The chemical problem here is how to grip a largely helical surface where greasy leucine, methionine and phenylalanine side chains sit among polar and acidic ones. A binder has to cover the former without stranding the latter away from water and hydrogen-bond partners.

The target is a DeoR family transcriptional regulator from Bacillaceae, possibly just one domain of it: MLQEQRHHMIESFLKQQKAVKASELATLLDVSIDTIRRDFEVLEKNGIIKKVHGGAILKQKKILLLINFITIEKLKIWRKSKRLL

The starting binder is a nanobody: QVQLQESGGGLVQAGGSLRLSCKASGITRDIDNSTWYRQAPGKERELVALIHPNRGPFTVDSVKGRFTISRDNVQNTVYLEMNNLKPEDTAVYYCNAKDIRRGLSYWGQGTQVTVSS

Here is the predicted structure of the unmutated complex.
């Protein structure tokens, strides 16, 4: 199995299963646990996963939270300026 | 102490459907997951689908939307429902069951699936 194919498999696992341990993937994909750990290093460096104890989860996108914060601050400014009118 | 018997393979035309069965017998209470693998001639065996009692199913992207894995706990049988079959799905399909705590793995004999144009 090529590394690119294996990385795609890991990502697909996490989308469907939410989290996975490195030992579980090593058994399922018939590779060494060190191979999976190296894959997790690459995927984390590329911003695709977050490493957790013994495993990984998909990295969440945080841009929606920032948009909500900016919207709330704009509402506060709008309310303040309306008082002056 | 677990024996797996696959059935349901055969010859089918492209676009057709098959349902594979994997019946487990013996002491099955410690099985953590059940898995389907396939191996085409001259290729490495590859994971197709898995089911765990507590974490729903997984299917690989190449068969997602076409294959469905399920389990009947009363009959100790794992199924692979295969729809919209393609010639590239031609392979021997193997059922596997794992006891992860004991490091044990059980295999069926394989069932041939042949998809013709």
């Amino acid at each position: 199995m090529l590394q690119e194919q294996r990385h795609h498999m890991i990502e697909s696992f996490l989308k469907q299963q939410k989290a996975v341990k490195a030992s579980e993937l090593a058994t399922l994909l018939d590779v060494s646990i060190d191979t999976i750990r190296r894959d997790f290093e690459v995927l984390e460096k590329n911003g695709i996963i977050k490493k957790v104890h013994g495993g990984a989860i998909l990295k969440q996108k945080k841009i929606l939270l920032l948009i909500n914060f900016i919207t709330i601050e704009k509402l506060k400014i709008w309310r303040k300026s309306k008082r002056l009118l | 102490q677990v024996q797996l018997q696959e059935s349901g393979g055969g010859l089918v035309q492209a676009g057709g459907s098959l349902r594979l069965s994997c019946k487990a017998s013996g002491i099955t209470r410690d099985i953590d997951n059940s898995t389907w693998y396939r191996q085409a001639p001259g290729k490495e065996r590859e994971l197709v689908a898995l089911i765990h009692p507590n974490r729903g199913p997984f299917t690989v992207d190449s068969v997602k939307g076409r294959f469905t894995i399920s389990r009947d706990n009363v009959q100790n049988t794992v199924y692979l429902e295969m729809n919209n079959l393609k010639p590239e799905d031609t392979a021997v399909y193997y059922c596997n069951a794992k006891d992860i705590r004991r490091g044990l793995s059980y295999w069926g004999q394989g069932t041939q699936v042949t998809v013709s144009s």

Numbering runs sequentially along each chain, without an antibody scheme. Every structure and outcome below is computed, not measured.

The first candidate pairs Pro57→Asn with Phe58→Asp in the binder's CDR2. Think of it as a large downgrade to predicted binding. Originally, the Pro57 backbone hydrogen-bonds to target Gln17, while Phe58 lies against target Met9, Ser12, Phe13, Gln16 and Gln17. The variant has no reliable pose. A carboxylate probably suits that partly greasy patch poorly, though losing proline's rigidity could also matter.

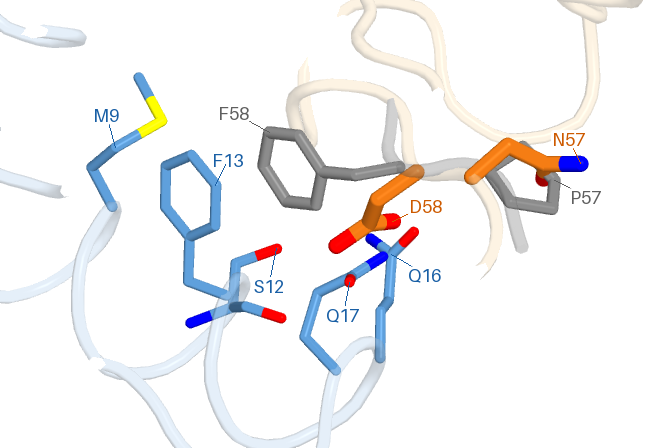
Pro57→Asn and Phe58→Asp overlaid on the earlier pose near target Met9, Phe13 and Gln17, with old side chains gray, new ones orange and target residues blue. Each close-up shows one of several predicted models, with close polar atoms joined by dashes; only those that persist from model to model count as bonds in the text.

Next come Asn33→Phe in CDR1 and Arg55→Tyr in CDR2. By the model's reckoning, this variant is a much weaker binder than the best design so far. Asn33 has no consistent target contact, whereas Arg55 forms a salt bridge with target Glu24. The mutations remove that charge pair and add bulk, but without a trustworthy pose neither can be singled out.

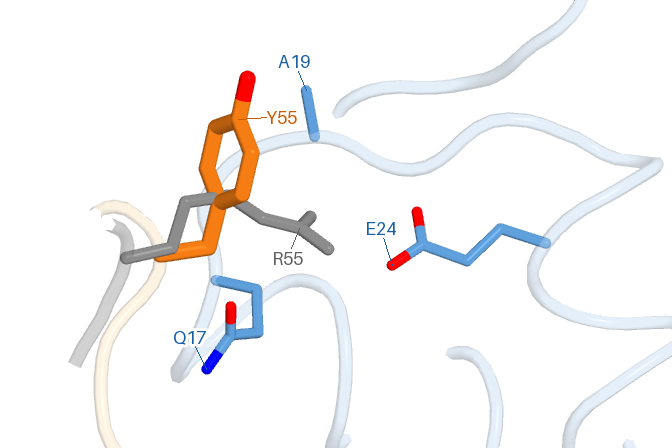
Arg55→Tyr overlaid on the earlier pose near target Gln17, Ala19 and Glu24.

With Gly56→Ile in CDR2 and Lys98→Arg in CDR3, the nanobody is predicted to bind worse than the best design so far. Position 56 keeps its backbone hydrogen bond to target Gln17, and position 98 still rests on target Thr27. However, binder Pro57 loses its bond to Gln17, and Phe58 leaves target Met9 and Ser12. Perhaps the branched isoleucine shifts the loop.

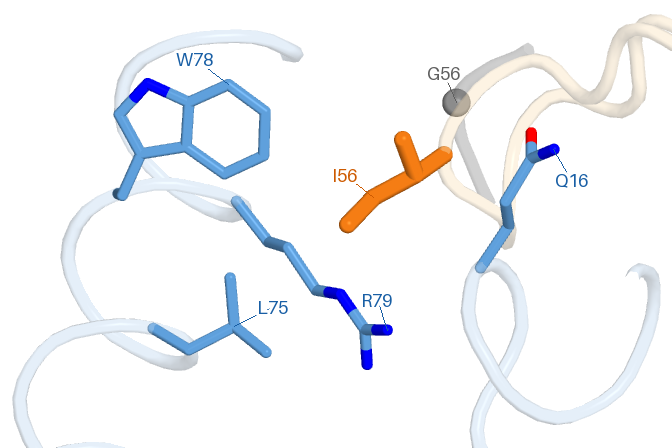
Gly56→Ile near target Gln16, Leu75, Trp78 and Arg79, with the old binder overlaid on the new pose.

The modeled complex suggests that Arg55→Val plus Phe58→Val greatly loosens binding. No dependable pose emerges. Valine cannot replace the salt bridge to target Glu24, and is probably too short to cover the helix around target Phe13 as a ring does.

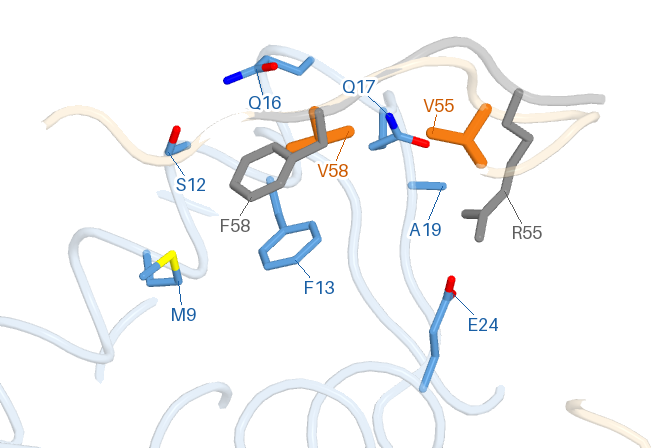
Arg55→Val and Phe58→Val overlaid on the earlier pose near target Met9, Phe13 and Glu24.

Phe58→Val with Thr59→Ser appears, in the prediction, to compromise binding severely, again leaving the pose uncertain. Binder Thr59 bonds to target Gln16 through its backbone, which serine could do too, so the missing ring is the likelier culprit.

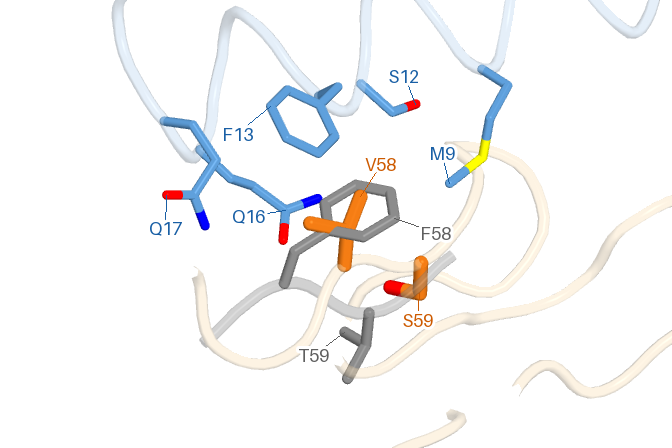
Phe58→Val and Thr59→Ser near target Met9, Phe13 and Gln16.

Think of Arg55→Tyr with Phe58→Tyr as a major downgrade to expected binding. Position 58 stays aromatic, yet the model cannot place the binder convincingly. The added hydroxyl may fit badly near target Met9 and Phe13, but the salt bridge to target Glu24 goes too, so the cause is unresolved.

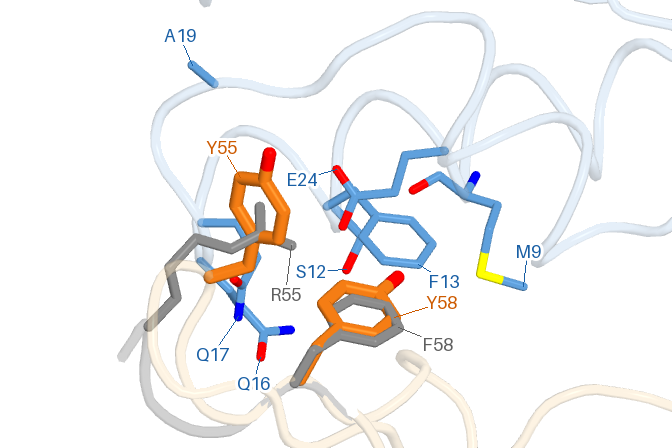
Arg55→Tyr and Phe58→Tyr overlaid on the earlier pose near target Met9, Phe13 and Glu24.

Arg55→Tyr with Gly56→Arg is, by the model's reckoning, a stronger binder than the best design so far, and both mutations carry forward. In place of the salt bridge, Tyr55 nestles against target Phe13, Gln17, Val20, Glu24 and Leu28, and hydrogen-bonds to Glu24 and the Lys21 backbone. A ring tipped with a hydroxyl suits such mixed surroundings. Arg56 keeps the backbone bond to Gln17.

Elsewhere, binder Asn54 gains a bond to Glu24, and Asn33 and His52 reach Leu28, while Tyr37 and Pro57 lose hydrogen bonds and Phe58 leaves Gln17. Since Tyr55 also features in two poor candidates, its value seems to depend on the accompanying mutation.

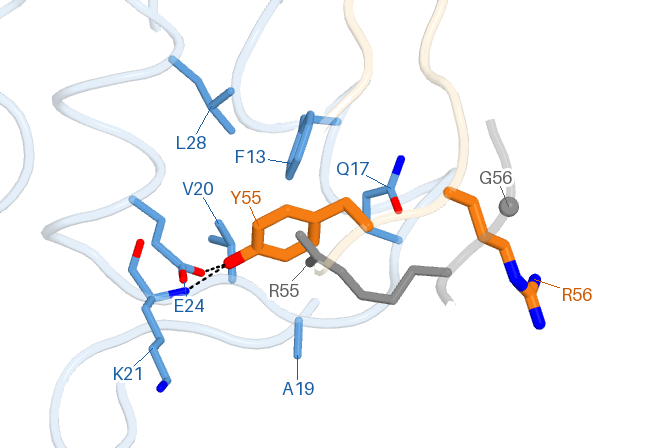
Arg55→Tyr and Gly56→Arg near target Phe13, Gln17, Val20, Lys21, Glu24 and Leu28.

Next to this new best design, the Tyr55→His, Arg56→Tyr variant is predicted to bind far worse, with no credible pose. Histidine is shorter and more polar than tyrosine, so it may be unable to cover target Phe13 and Val20 while reaching the same hydrogen-bond partners. The simultaneous change at 56 leaves this tentative.

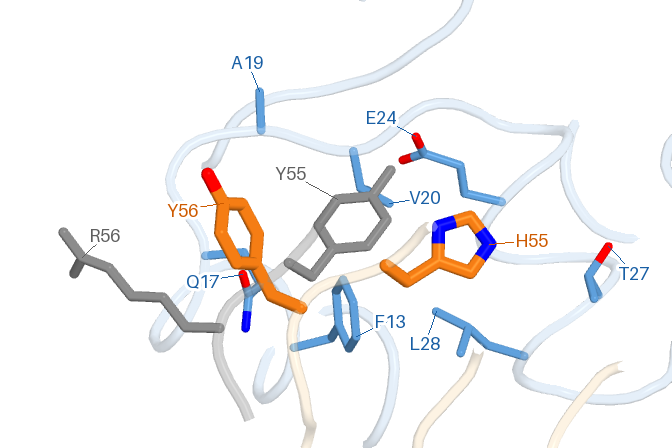
Tyr55→His and Arg56→Tyr near target Phe13, Gln17, Val20 and Glu24.

Modeling suggests that Leu50→Tyr with Tyr55→His sharply loosens binding. Binder Leu50, in CDR2, sits against target Phe13 and Leu28, where tyrosine might crowd. The pose is again unreliable, and His55 is shared with the previous candidate, so it could be responsible by itself.

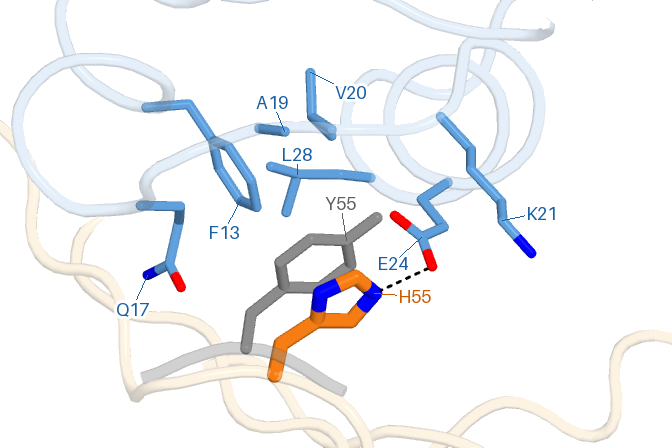
Tyr55→His near target Phe13, Val20, Lys21 and Glu24.

Tyr55→Met with Arg56→Leu appears to compromise predicted binding badly, and yields no settled pose. Leucine could still offer a backbone bond to target Gln17, but methionine lacks tyrosine's flat ring and hydroxyl. Grease alone seems insufficient at this pair of positions.

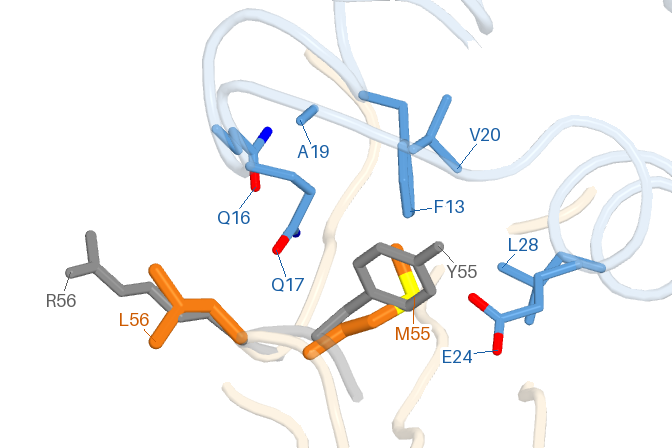
Tyr55→Met and Arg56→Leu overlaid on the earlier pose near target Phe13, Gln17 and Glu24.

Think of Asn54→Tyr with Thr59→Pro, both in CDR2, as a steep downgrade to modeled binding. Asn54's hydrogen bond to target Glu24 and Thr59's backbone bond to target Gln16 both fade to glancing contacts. Tyrosine may be too long for the first job, while proline lacks a backbone NH and constrains the chain.

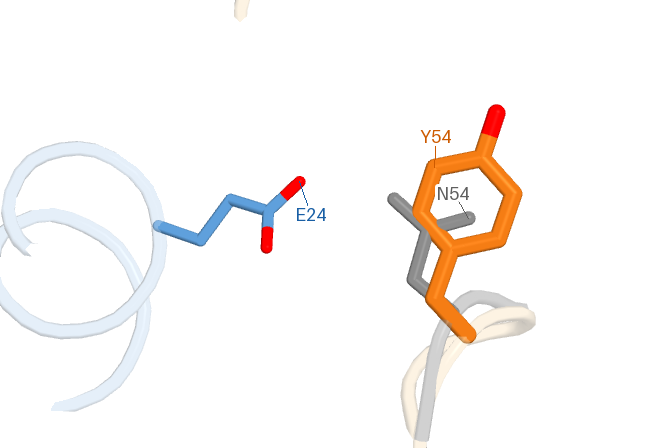
Asn54→Tyr beside target Glu24.

By the model's reckoning, Leu50→Ile gives about as good a binder as the best design so far. Isoleucine keeps the contact with target Leu28 but gives up Phe13, suggesting that this position tolerates some reshaping. The design retains leucine.

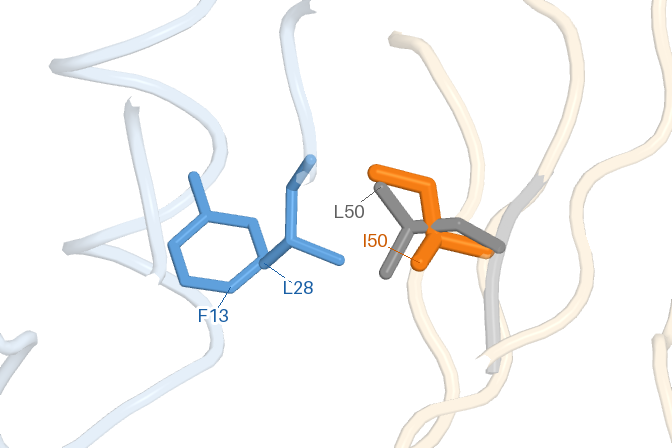
Leu50→Ile beside target Phe13 and Leu28.

Next to the best design so far, the Asn33→Gly, Lys98→Gly variant is expected to bind better, and both glycines stay. Asn33 had rested on target Leu28, while Lys98 by now only brushed target Thr27 and Asp30. The glycines merely graze Leu28 and Thr27.

The gains lie elsewhere: binder Thr35 and Tyr37 hydrogen-bond to the backbones of target Leu28 and Leu29, respectively, and framework Leu47 meets target Met1. In exchange, Tyr55 leaves Leu28, and Phe58 and Thr59 release target Gln16. Removing side chains plausibly lets the nanobody settle differently, though neither glycine is tested alone.

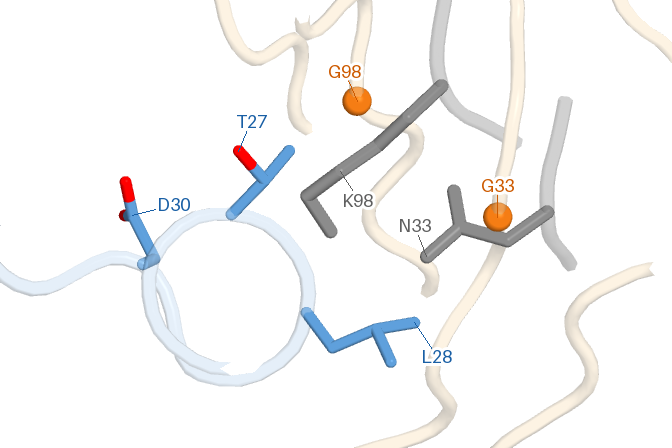
Asn33→Gly and Lys98→Gly near target Thr27, Leu28 and Asp30.

The modeled complex suggests that Ile100→Thr in CDR3 tightens binding, and it carries forward. Isoleucine touches target Ser23 and Glu24, whereas threonine fits against Glu24, Thr27 and Leu28. Binder Thr35 also gains packing with Leu28, Leu47 reaches target Leu29, and Asp61 bonds to target His8, although His52 leaves Glu24. A smaller, partly polar side chain seems better matched to this helix face.

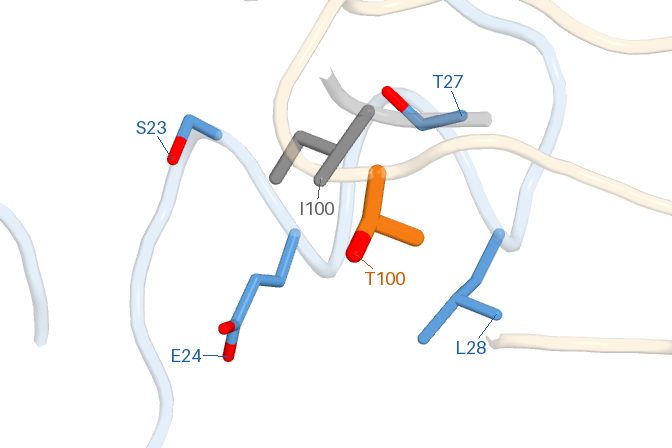
Ile100→Thr near target Ser23, Glu24, Thr27 and Leu28.

Thr100→Trp appears to weaken computed binding drastically. Tryptophan makes no lasting target contact, and binder Leu47 loses target Met9 and Leu29, though His52 regains Glu24. The indole is probably too large for the space threonine occupies.

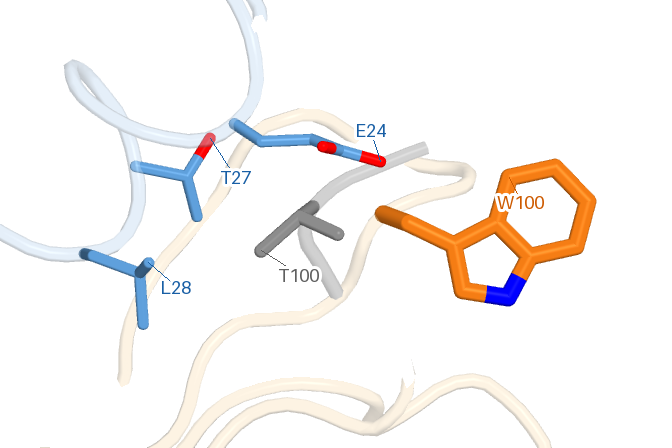
Thr100→Trp near target Glu24, Thr27 and Leu28.

Think of Tyr55→Trp as a large downgrade to predicted binding. Tryptophan keeps tyrosine's packing partners and even adds target Leu28, but the hydrogen bonds to target Lys21 and Glu24 vanish, along with binder Asn54's bond to Glu24. This single mutation is the clearest hint that the polar network matters more here than extra contact.

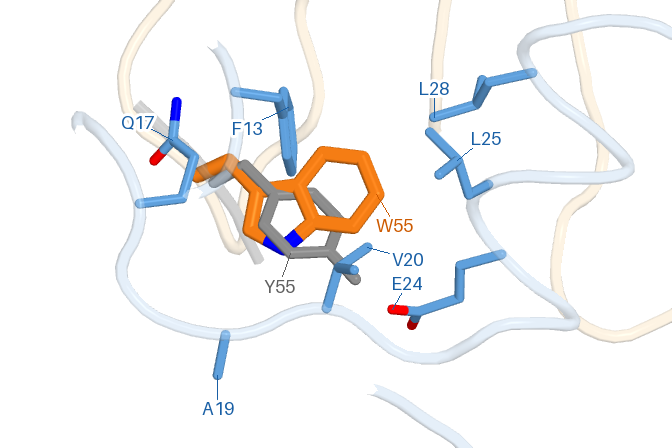
Tyr55→Trp near target Phe13, Val20, Glu24 and Leu28.

By the model's reckoning, Arg56→Lys with Gly98→Asp makes a weaker binder than the best design so far. Lys56 preserves the backbone bond to target Gln17, and Asp98 presses on target Thr27. However, binder Ser105 loses its bond to target Asp30, while Glu44 and Leu47 leave target Leu2 and Leu29. Renewed bulk at 98, or repulsion from Asp30, could explain this, although lysine may contribute.

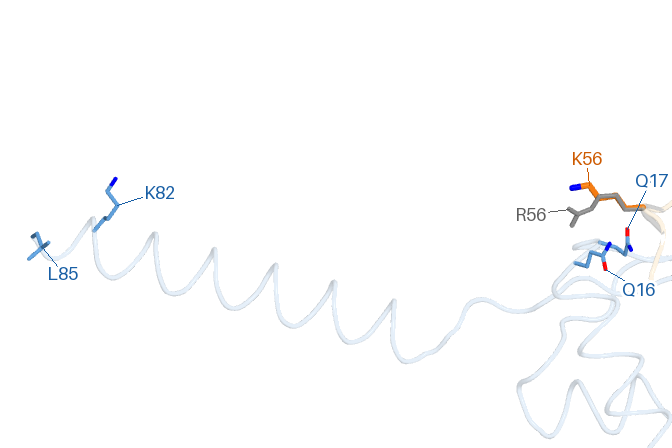
Arg56→Lys near target Gln16, Gln17, Lys82 and Leu85.

Next to the best design so far, the CDR2 variant Ile51→Ser, Arg56→Tyr is predicted to bind about equally well, and is not adopted. Either residue at 51 only skims target Leu28. Tyr56 keeps the backbone bond to target Gln17 and adds packing there. Positive charge at 56 thus seems dispensable, which points toward His55 in the earlier Tyr55→His, Arg56→Tyr candidate.

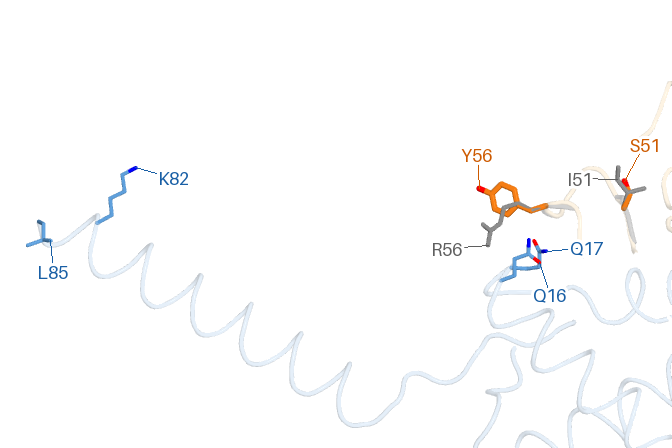
Ile51→Ser and Arg56→Tyr, with target Gln16, Gln17, Lys82 and Leu85.

The best design overall carries Asn33→Gly, Arg55→Tyr, Gly56→Arg, Lys98→Gly and Ile100→Thr. It has a confidently modeled interface and is predicted to bind far better than the start: QVQLQESGGGLVQAGGSLRLSCKASGITRDIDGSTWYRQAPGKERELVALIHPNYRPFTVDSVKGRFTISRDNVQNTVYLEMNNLKPEDTAVYYCNAGDTRRGLSYWGQGTQVTVSS

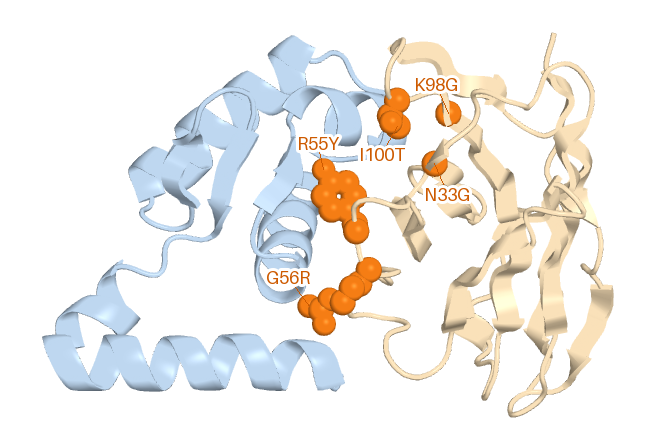
The final complex, with the target pale blue, the binder pale orange and changed side chains as orange spheres.

The predictions favor a binder that covers the target's greasy patches while satisfying the polar groups around them. CDR2 is central. Tyrosine at 55 packs near target Phe13 and Val20 and bonds to Lys21 and Glu24, supported by Asn54. Phenylalanine at 58 covers target Met9, Ser12 and Phe13, although its replacements are only tested in pairs. Position 56 bonds through its backbone and accepts arginine or tyrosine, while 50 takes leucine or isoleucine.

Around target Thr27 and Leu28, the predictions favor small residues: glycines at 33 and 98 together, and threonine at 100. The binder's framework contributes too, with Tyr37 bonding to the target backbone, Leu47 covering target Met1, Met9 and Leu29, Asp61 engaging target His8 and Ser12, and Trp107 joining CDR3's Ser105 at target Asp30.

The clearest things to avoid are tryptophan at 55 or 100. On the less certain evidence of paired mutations, the predictions also disfavor histidine, methionine or valine at 55, replacing Phe58, combining Tyr54 with Pro59, and placing an acid at 98.